# Side-chain swaps in a minibinder against a four helix bundle protein

The starting design is an 82-residue minibinder that lays two helices against its target, a four helix bundle protein from the Bacteroidota/Chlorobiota group. Every structure and outcome here comes from computation, with nothing measured in an assay.

Target: MALNYGEARSAESSRDFLHKMKLCLKELRESIVNMKILKQAQLIKDKEIINRLIDENNQLISIFVASIKTATSKIKNR

Starting design: QIAEGIRAIDIAASKIQDLLRLLAELSPNMDPRTARKAERSLDSMLDILRKAKQQLKEARDDAEDDEDDDDDDDDRRRRRRR

The predicted pose of the binder on its target:
Amino acid sequence: MALNYGEARSAESSRDFLHKMKLCLKELRESIVNMKILKQAQLIKDKEIINRLIDENNQLISIFVASIKTATSKIKNR
Amino acid sequence: QIAEGIRAIDIAASKIQDLLRLLAELSPNMDPRTARKAERSLDSMLDILRKAKQQLKEARDDAEDDEDDDDDDDDRRRRRRR
């Protein structure tokens, strides 16, 4: 029977999803610090590629922030 | 230093690969458009990191040639073939 399966899995799934999303965001924020240090050291002569890397990382941070806000709202409504 | 830069790139690439694995676990519960954007961004970052690593390897190789292989004459000498 799947009577309670959907509700219990949904609540535990939502907490697990939120936890893993926050872990991803933490990793992305640590990674962008490393990328800025790499840029500041000026070891890569083509600055455009390091700037693109930082821009991509910032876009990912924004995606995960927005997704975490949405997931948090869904948990709070329950 | 160049070696520290290469190590930093390798660490970042490993983290991005781990994020791709996590994203695959997360994607059934994400908006599909958002999941595709995230995957494309992570793939782009890996490609950029590969290019950055190649540039550092070339810089390392050039530095080794300048410091170790120059003969000390009036003119610069290229590497000998023997």

On the binder's first helix, Leu19, Leu22 and Leu26 cover the target's surface from Phe17 to Leu28, while Lys15 and Glu25 form salt bridges with target Glu27 and Lys20. On the second, Leu42, Met45, Ile48 and Leu49 lie along the target's stretch from Ile49 to Leu60. Each round alters the working design, the best so far, and is compared with it.

## Round 1: valine in place of Gln55

Valine in place of Gln55 draws a predicted verdict of a large loss. The glutamine only grazes target Ile44, Lys45, Asp46 and Ile49, yet with valine no reliable pose emerges. Valine's poorer fit to a helix may contribute, but such faint contacts leave the result unexplained.

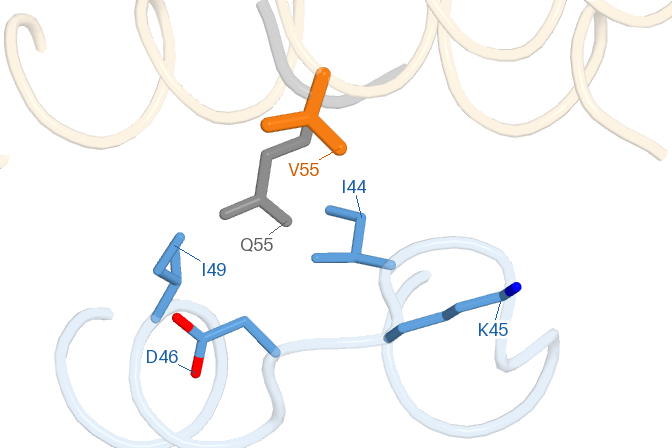
Valine in place of Gln55 near target Ile44, Lys45, Asp46 and Ile49, with the old side chain gray, the new one orange and target residues blue. Dashes in these pictures mark polar contacts in a single prediction; the description keeps to bonds found in a majority of the models.

## Round 2: arginine in place of Glu25

Arginine in place of Glu25 has its predicted consequence for complex formation: a loss. The glutamate pairs with target Lys20, and the variant cannot be placed with confidence. Replacing that attraction with two neighbouring positive charges is the likely cause.

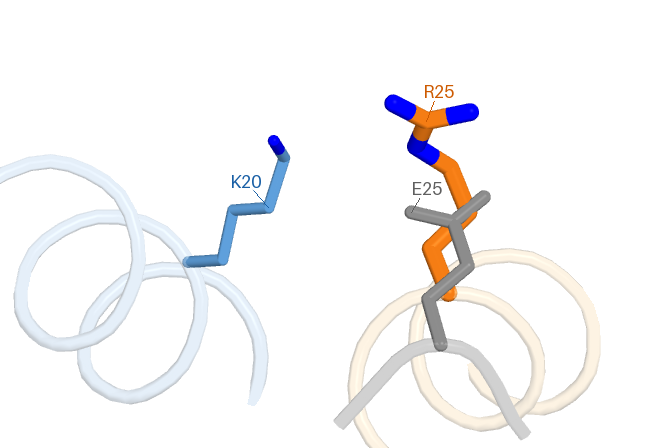
Arginine in place of Glu25, beside target Lys20.

## Round 3: aspartate in place of Thr34

As I read it, aspartate in place of Thr34 is a large gain for predicted binding. Threonine brushes target Ile63 and Ser67, whereas aspartate rests against Ile63. Binder Met30 also reaches target Met21, and binder Met45 reaches target Met35. Acidic residues suit the start of a helix, so aspartate may steady the second one. It joins the working design.

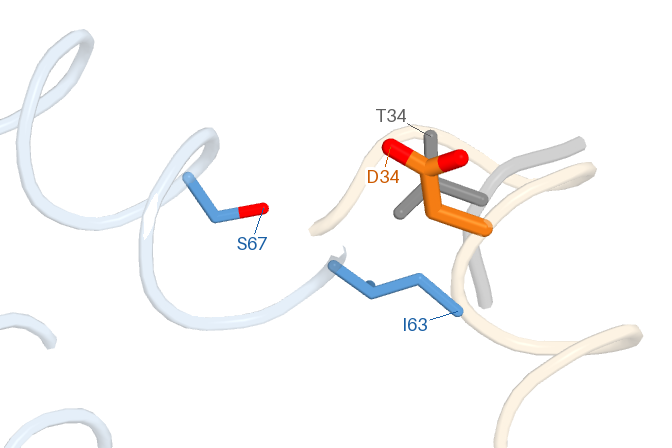
Aspartate in place of Thr34, with target Ile63 and Ser67.

## Round 4: asparagine in place of Met45

With asparagine in place of Met45, predicted binding is reduced. Methionine spans target Met35, Leu53, Glu56 and Asn57, while asparagine keeps only Leu53. The first helix picks up contacts with target Glu30 and Asn34, but these apparently cannot make up for losing a long, nonpolar side chain here.

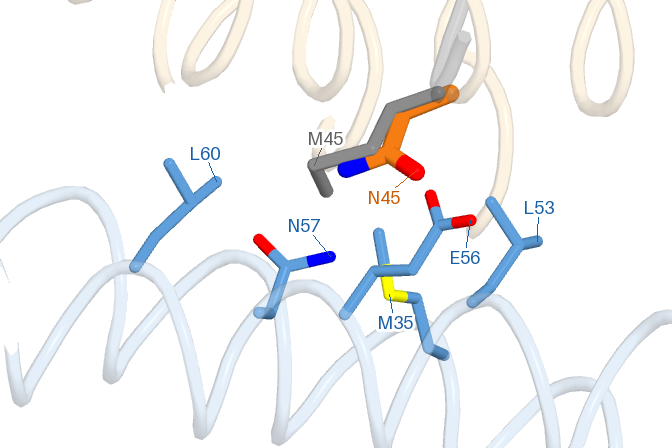
Asparagine in place of Met45, among target Met35, Leu53, Glu56, Asn57 and Leu60.

## Round 5: tyrosine in place of Leu26

For tyrosine in place of Leu26, the computed verdict is a loss. Tyrosine keeps target Phe17 and Lys20 and hydrogen-bonds to Asp16, but gives up Met21. The salt bridge from binder Glu25 to target Lys20 also disappears, suggesting that the ring unsettles a patch that leucine fits.

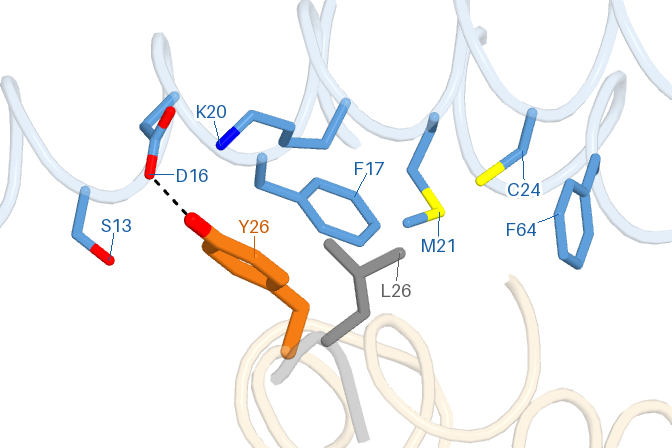
Tyrosine in place of Leu26, with target Asp16, Phe17, Lys20 and Met21.

## Round 6: phenylalanine in place of Gln55

Phenylalanine in place of Gln55 has a modelled effect on complex formation: a large loss. Glutamine's light contacts around target Lys45 and Asp46 again give way to an uncertain pose. Two differently shaped hydrophobic residues now fare alike, so this partly charged edge may prefer a polar neighbour.

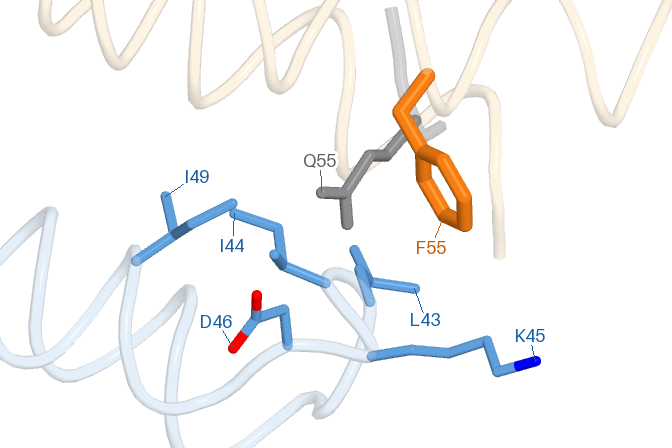
Phenylalanine in place of Gln55, near target Leu43, Ile44, Lys45, Asp46 and Ile49.

## Round 7: leucine in place of Ile2

To my eye, leucine in place of Ile2 makes little difference to predicted binding. Both side chains just brush target Leu43, and they share size and hydrophobicity. The working design keeps isoleucine.

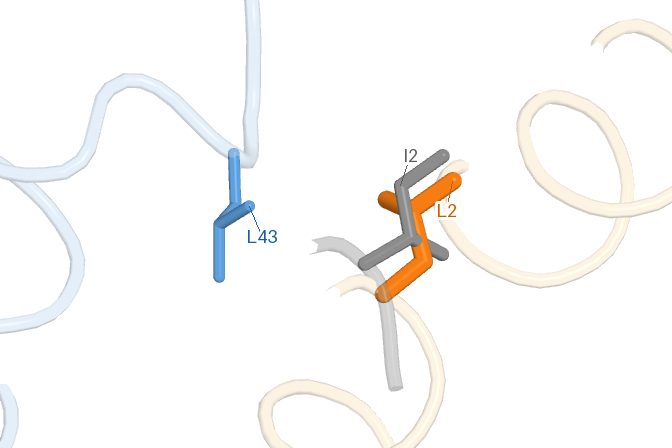
Leucine in place of Ile2, next to target Leu43.

## Round 8: tyrosine in place of Ala38

With tyrosine in place of Ala38, computed binding falls sharply. Alanine sits just within reach of target Leu60 and Ile63, and the tyrosine variant finds no dependable pose. A long, rigid ring may be more than this space can hold.

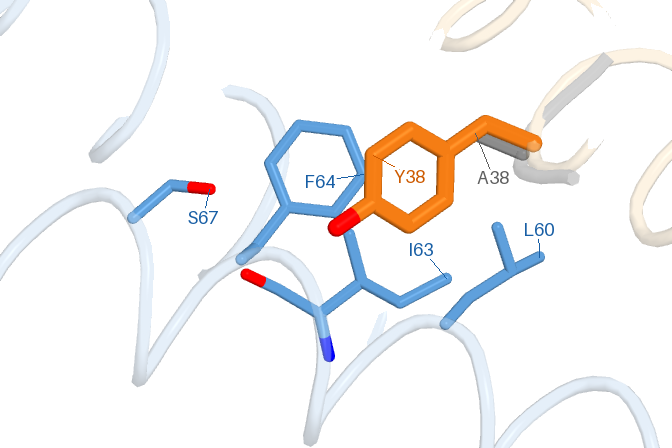
Tyrosine in place of Ala38, laid onto the earlier design's pose, with target Leu60, Ile63, Phe64 and Ser67.

## Round 9: tyrosine in place of Asp34

Tyrosine in place of Asp34 receives a predicted verdict of a loss. It keeps aspartate's contact with target Ile63 and adds Ala66, while binder Leu19 parts from target Glu27. The added packing does not pay, which fits the idea that aspartate helps by steadying the start of its helix.

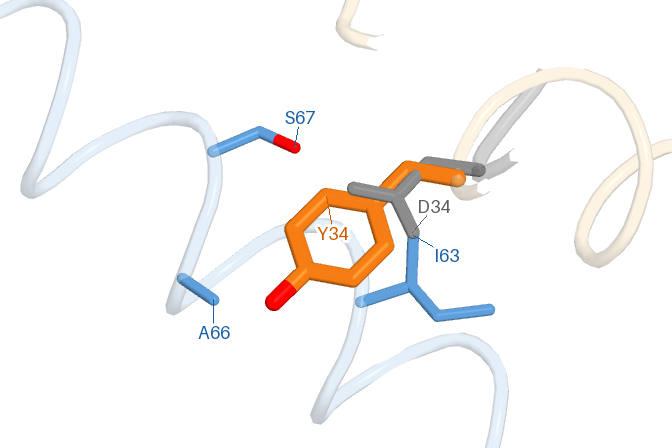
Tyrosine in place of Asp34, with target Ile63, Ala66 and Ser67.

## Round 10: leucine in place of Gln1, threonine in place of Ala52

Leucine in place of Gln1 and threonine in place of Ala52 have a joint predicted consequence: a large loss. The glutamine skims target Leu43, and the alanine skims Ile44 and Ile49. The variant has no trustworthy pose, and the cost cannot be assigned to either swap.

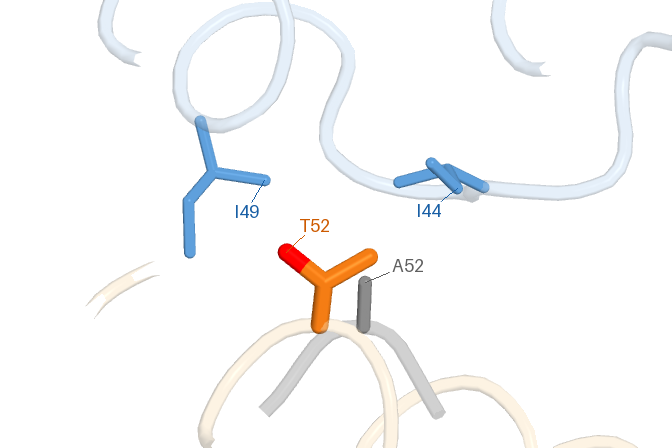
Threonine in place of Ala52, near target Ile44 and Ile49.

## Round 11: glutamate in place of Ile2

I read glutamate in place of Ile2 as a large loss for predicted binding. Contact with target Leu43 is faint before and after, so it does not explain the drop. Since leucine is tolerated, the position may need hydrophobic character, perhaps for the binder's own fold.

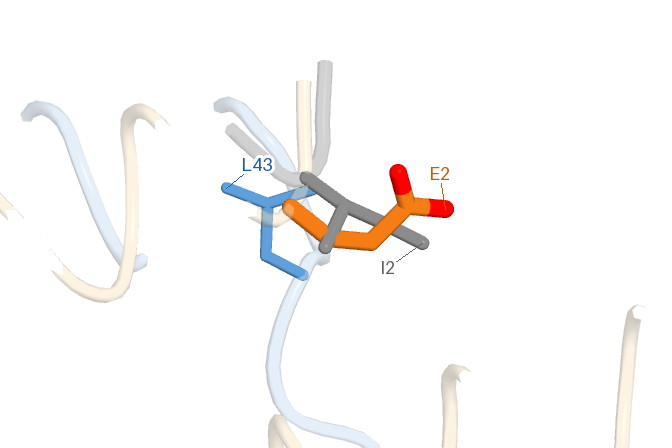
Glutamate in place of Ile2, next to target Leu43.

## Round 12: histidine in place of Leu49

Following the swap to histidine in place of Leu49, modelled binding is reduced. Histidine still meets target Leu53, but binder Met45 loses target Met35. A polar ring is probably a poorer partner than leucine for this oily surface.

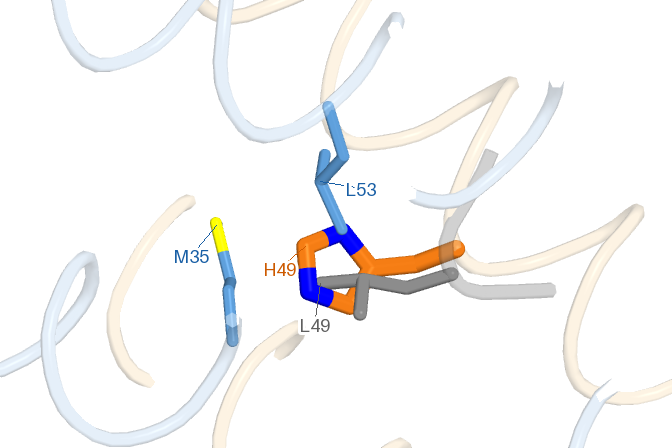
Histidine in place of Leu49, with target Met35 and Leu53.

## Round 13: leucine in place of Met30, glutamine in place of Ala52

For leucine in place of Met30 with glutamine in place of Ala52, the computed verdict is a large loss. Leucine retains methionine's partners, target Phe17 and Met21. Glutamine presses on target Ile44, while binder Leu56 loses that residue and binder Ile48 loses target Ile49. Crowding at position 52 is plausible, though the swaps are not tested apart.

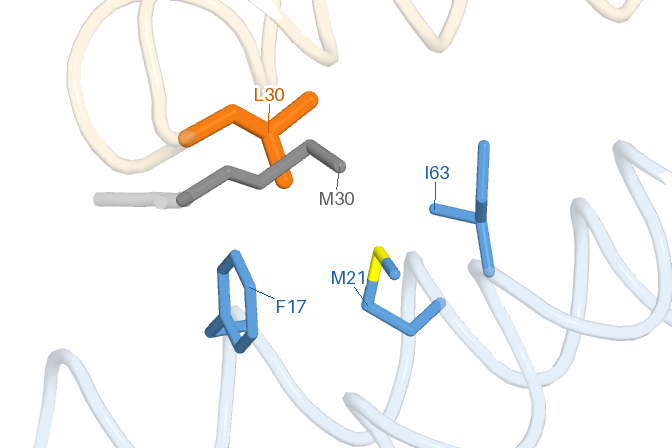
Leucine in place of Met30, with target Phe17, Met21 and Ile63.

## Round 14: histidine in place of Ala8, isoleucine in place of Ala38

Histidine in place of Ala8 and isoleucine in place of Ala38 have a shared predicted consequence for complex formation: a gain. Where Ala8 has no lasting contact, histidine hydrogen-bonds to target Asn34 and leans on Ile37. Isoleucine nestles against target Leu3, Leu60 and Phe64, apparently filling a space that tyrosine does not suit.

Binder Lys15 gains target Glu30 and Ser31, while the contacts gained in round 3 fade. Neither swap can take sole credit, and both enter the working design.

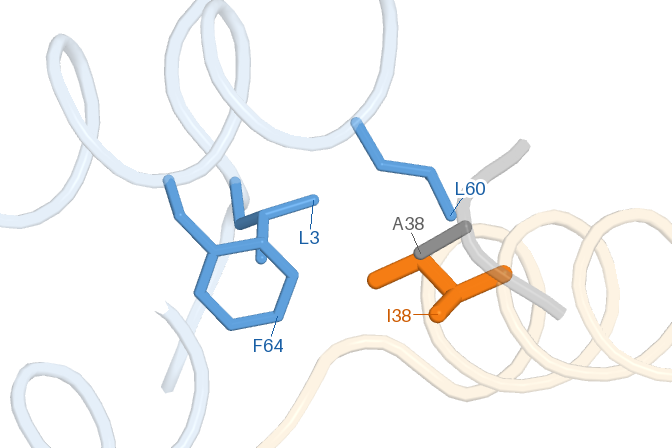
Isoleucine in place of Ala38, among target Leu3, Leu60 and Phe64.

## Round 15: threonine in place of His8, histidine in place of Asp34

The way I see it, threonine in place of His8 with histidine in place of Asp34 is a large loss for predicted binding. In the working design, His8 bonds to target Asn34, and Asp34 now touches target Leu3 and hydrogen-bonds to the backbone of Asn4. The variant's pose is unreliable, and changing either polar anchor could be responsible.

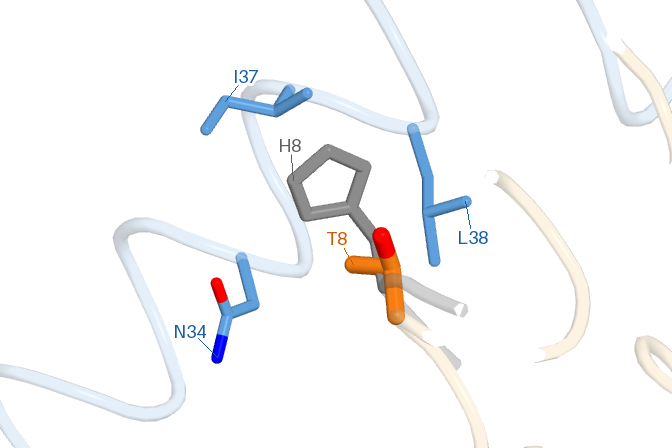
Threonine in place of His8, near target Asn34, Ile37 and Leu38.

## Round 16: phenylalanine in place of Ile9

With phenylalanine in place of Ile9, predicted binding is greatly reduced. The ring keeps target Leu38 and adds Ile44, but binder Ile38 loses target Leu60 and binder Ile48 loses target Ile49. Extra bulk on the first helix may be nudging the second out of position.

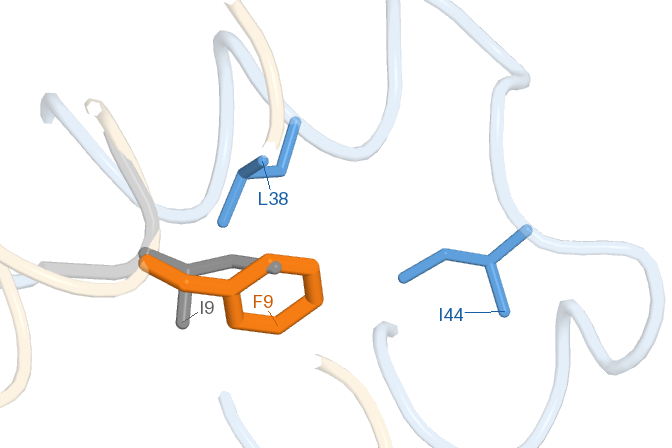
Phenylalanine in place of Ile9, with target Leu38 and Ile44.

## Round 17: methionine in place of His8

Methionine in place of His8 draws a computed verdict of a large loss. It lies against target Ile37 and Leu38 but cannot reproduce the hydrogen bond to Asn34, which binder Ile11 also stops touching. This single swap suggests that the polar link matters more here than added hydrophobic contact.

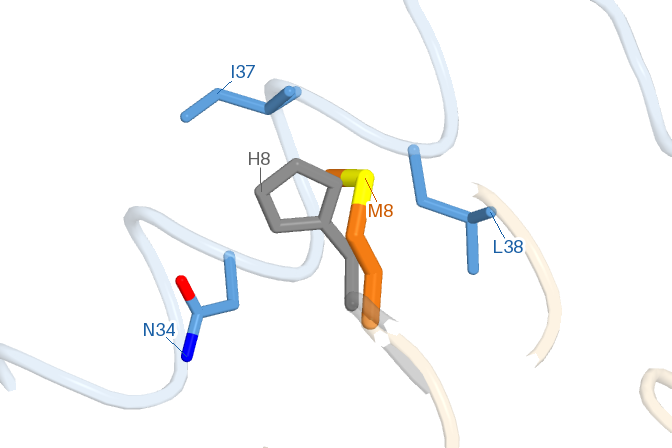
Methionine in place of His8, with target Asn34, Ile37 and Leu38.

## Round 18: serine in place of Ala52

Serine in place of Ala52 has its modelled consequence for complex formation: a loss. Alanine lightly touches target Ile44 and Ile49, and serine only Ile44. A hydroxyl probably suits these nonpolar neighbours poorly, and serine is also less favourable in a helix.

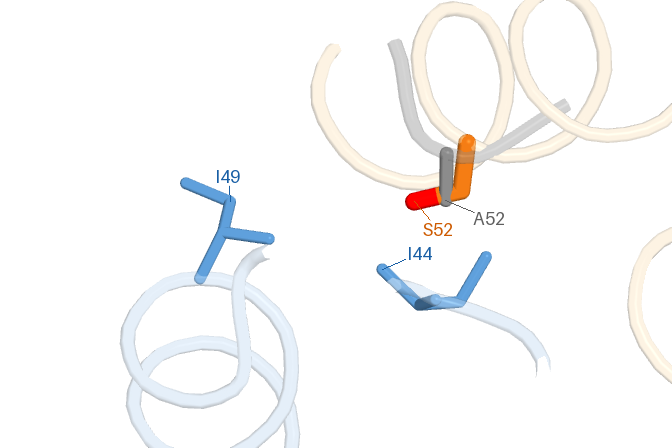
Serine in place of Ala52, near target Ile44 and Ile49.

## Round 19: arginine in place of Lys37

I take arginine in place of Lys37 as a gain for predicted binding. The lysine by now has no stable target partner, and arginine just reaches target Met1. Its longer side chain may help, but so slight a contact does not account for the gain. The swap is kept.

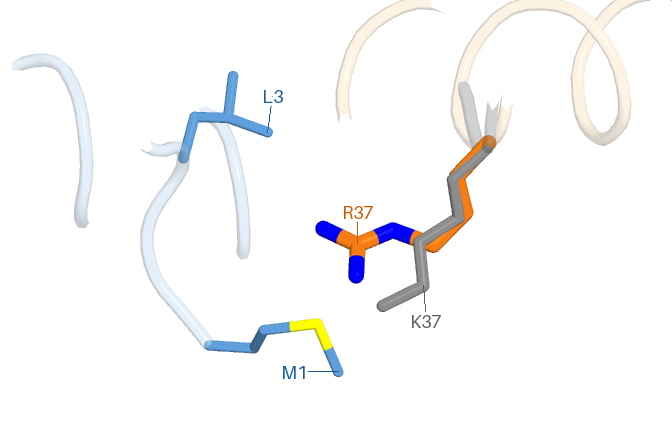
Arginine in place of Lys37, near target Met1 and Leu3.

## The final design

The design from round 19 is the best overall, carrying His8, Asp34, Arg37 and Ile38. Its interface is modelled with confidence, and its predicted binding is far better than the starting design's.

Final design: QIAEGIRHIDIAASKIQDLLRLLAELSPNMDPRDARRIERSLDSMLDILRKAKQQLKEARDDAEDDEDDDDDDDDRRRRRRR

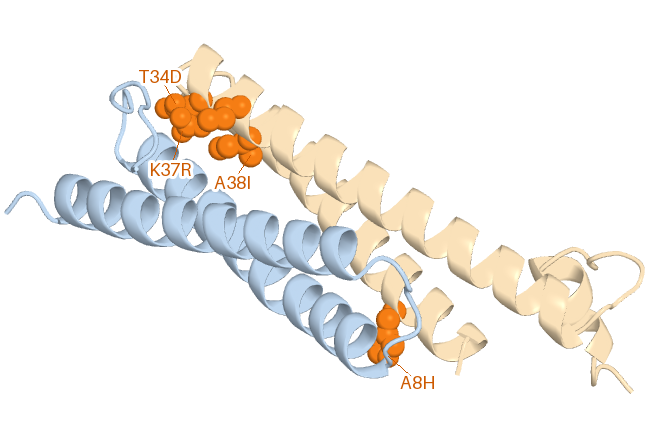
The whole final complex, with the target pale blue, the binder pale orange and side chains that differ from the start as orange spheres.

## What this target wants from a binder

The predictions favor an aliphatic core. Binder Ile9 covers target Leu38, binder Leu26 covers target Phe17 and Met21, and binder Met45 and Leu49 share target Leu53. Binder Ile38, introduced alongside His8, fits among target Leu3, Leu60 and Phe64. Leucines at binder positions 19, 22, 42 and 56, along with Ile48, extend this surface but go untested.

Around that core, the predictions favor specific polar partners: histidine at binder position 8 for target Asn34, glutamate at 25 for target Lys20, and aspartate at 34 for the backbone of target Asn4. At the margins they prefer isoleucine or leucine at binder position 2, arginine at 37, alanine at 52 and glutamine at 55.

They disfavor large aromatic rings at binder positions 9, 26, 34 and 38, the polar replacements tried at 2, 45, 49 and 52, hydrophobic ones at 55, and a positive charge facing target Lys20. Several variants add contacts and still lose predicted binding, so a new contact is most promising when it leaves the existing packing and polar links intact.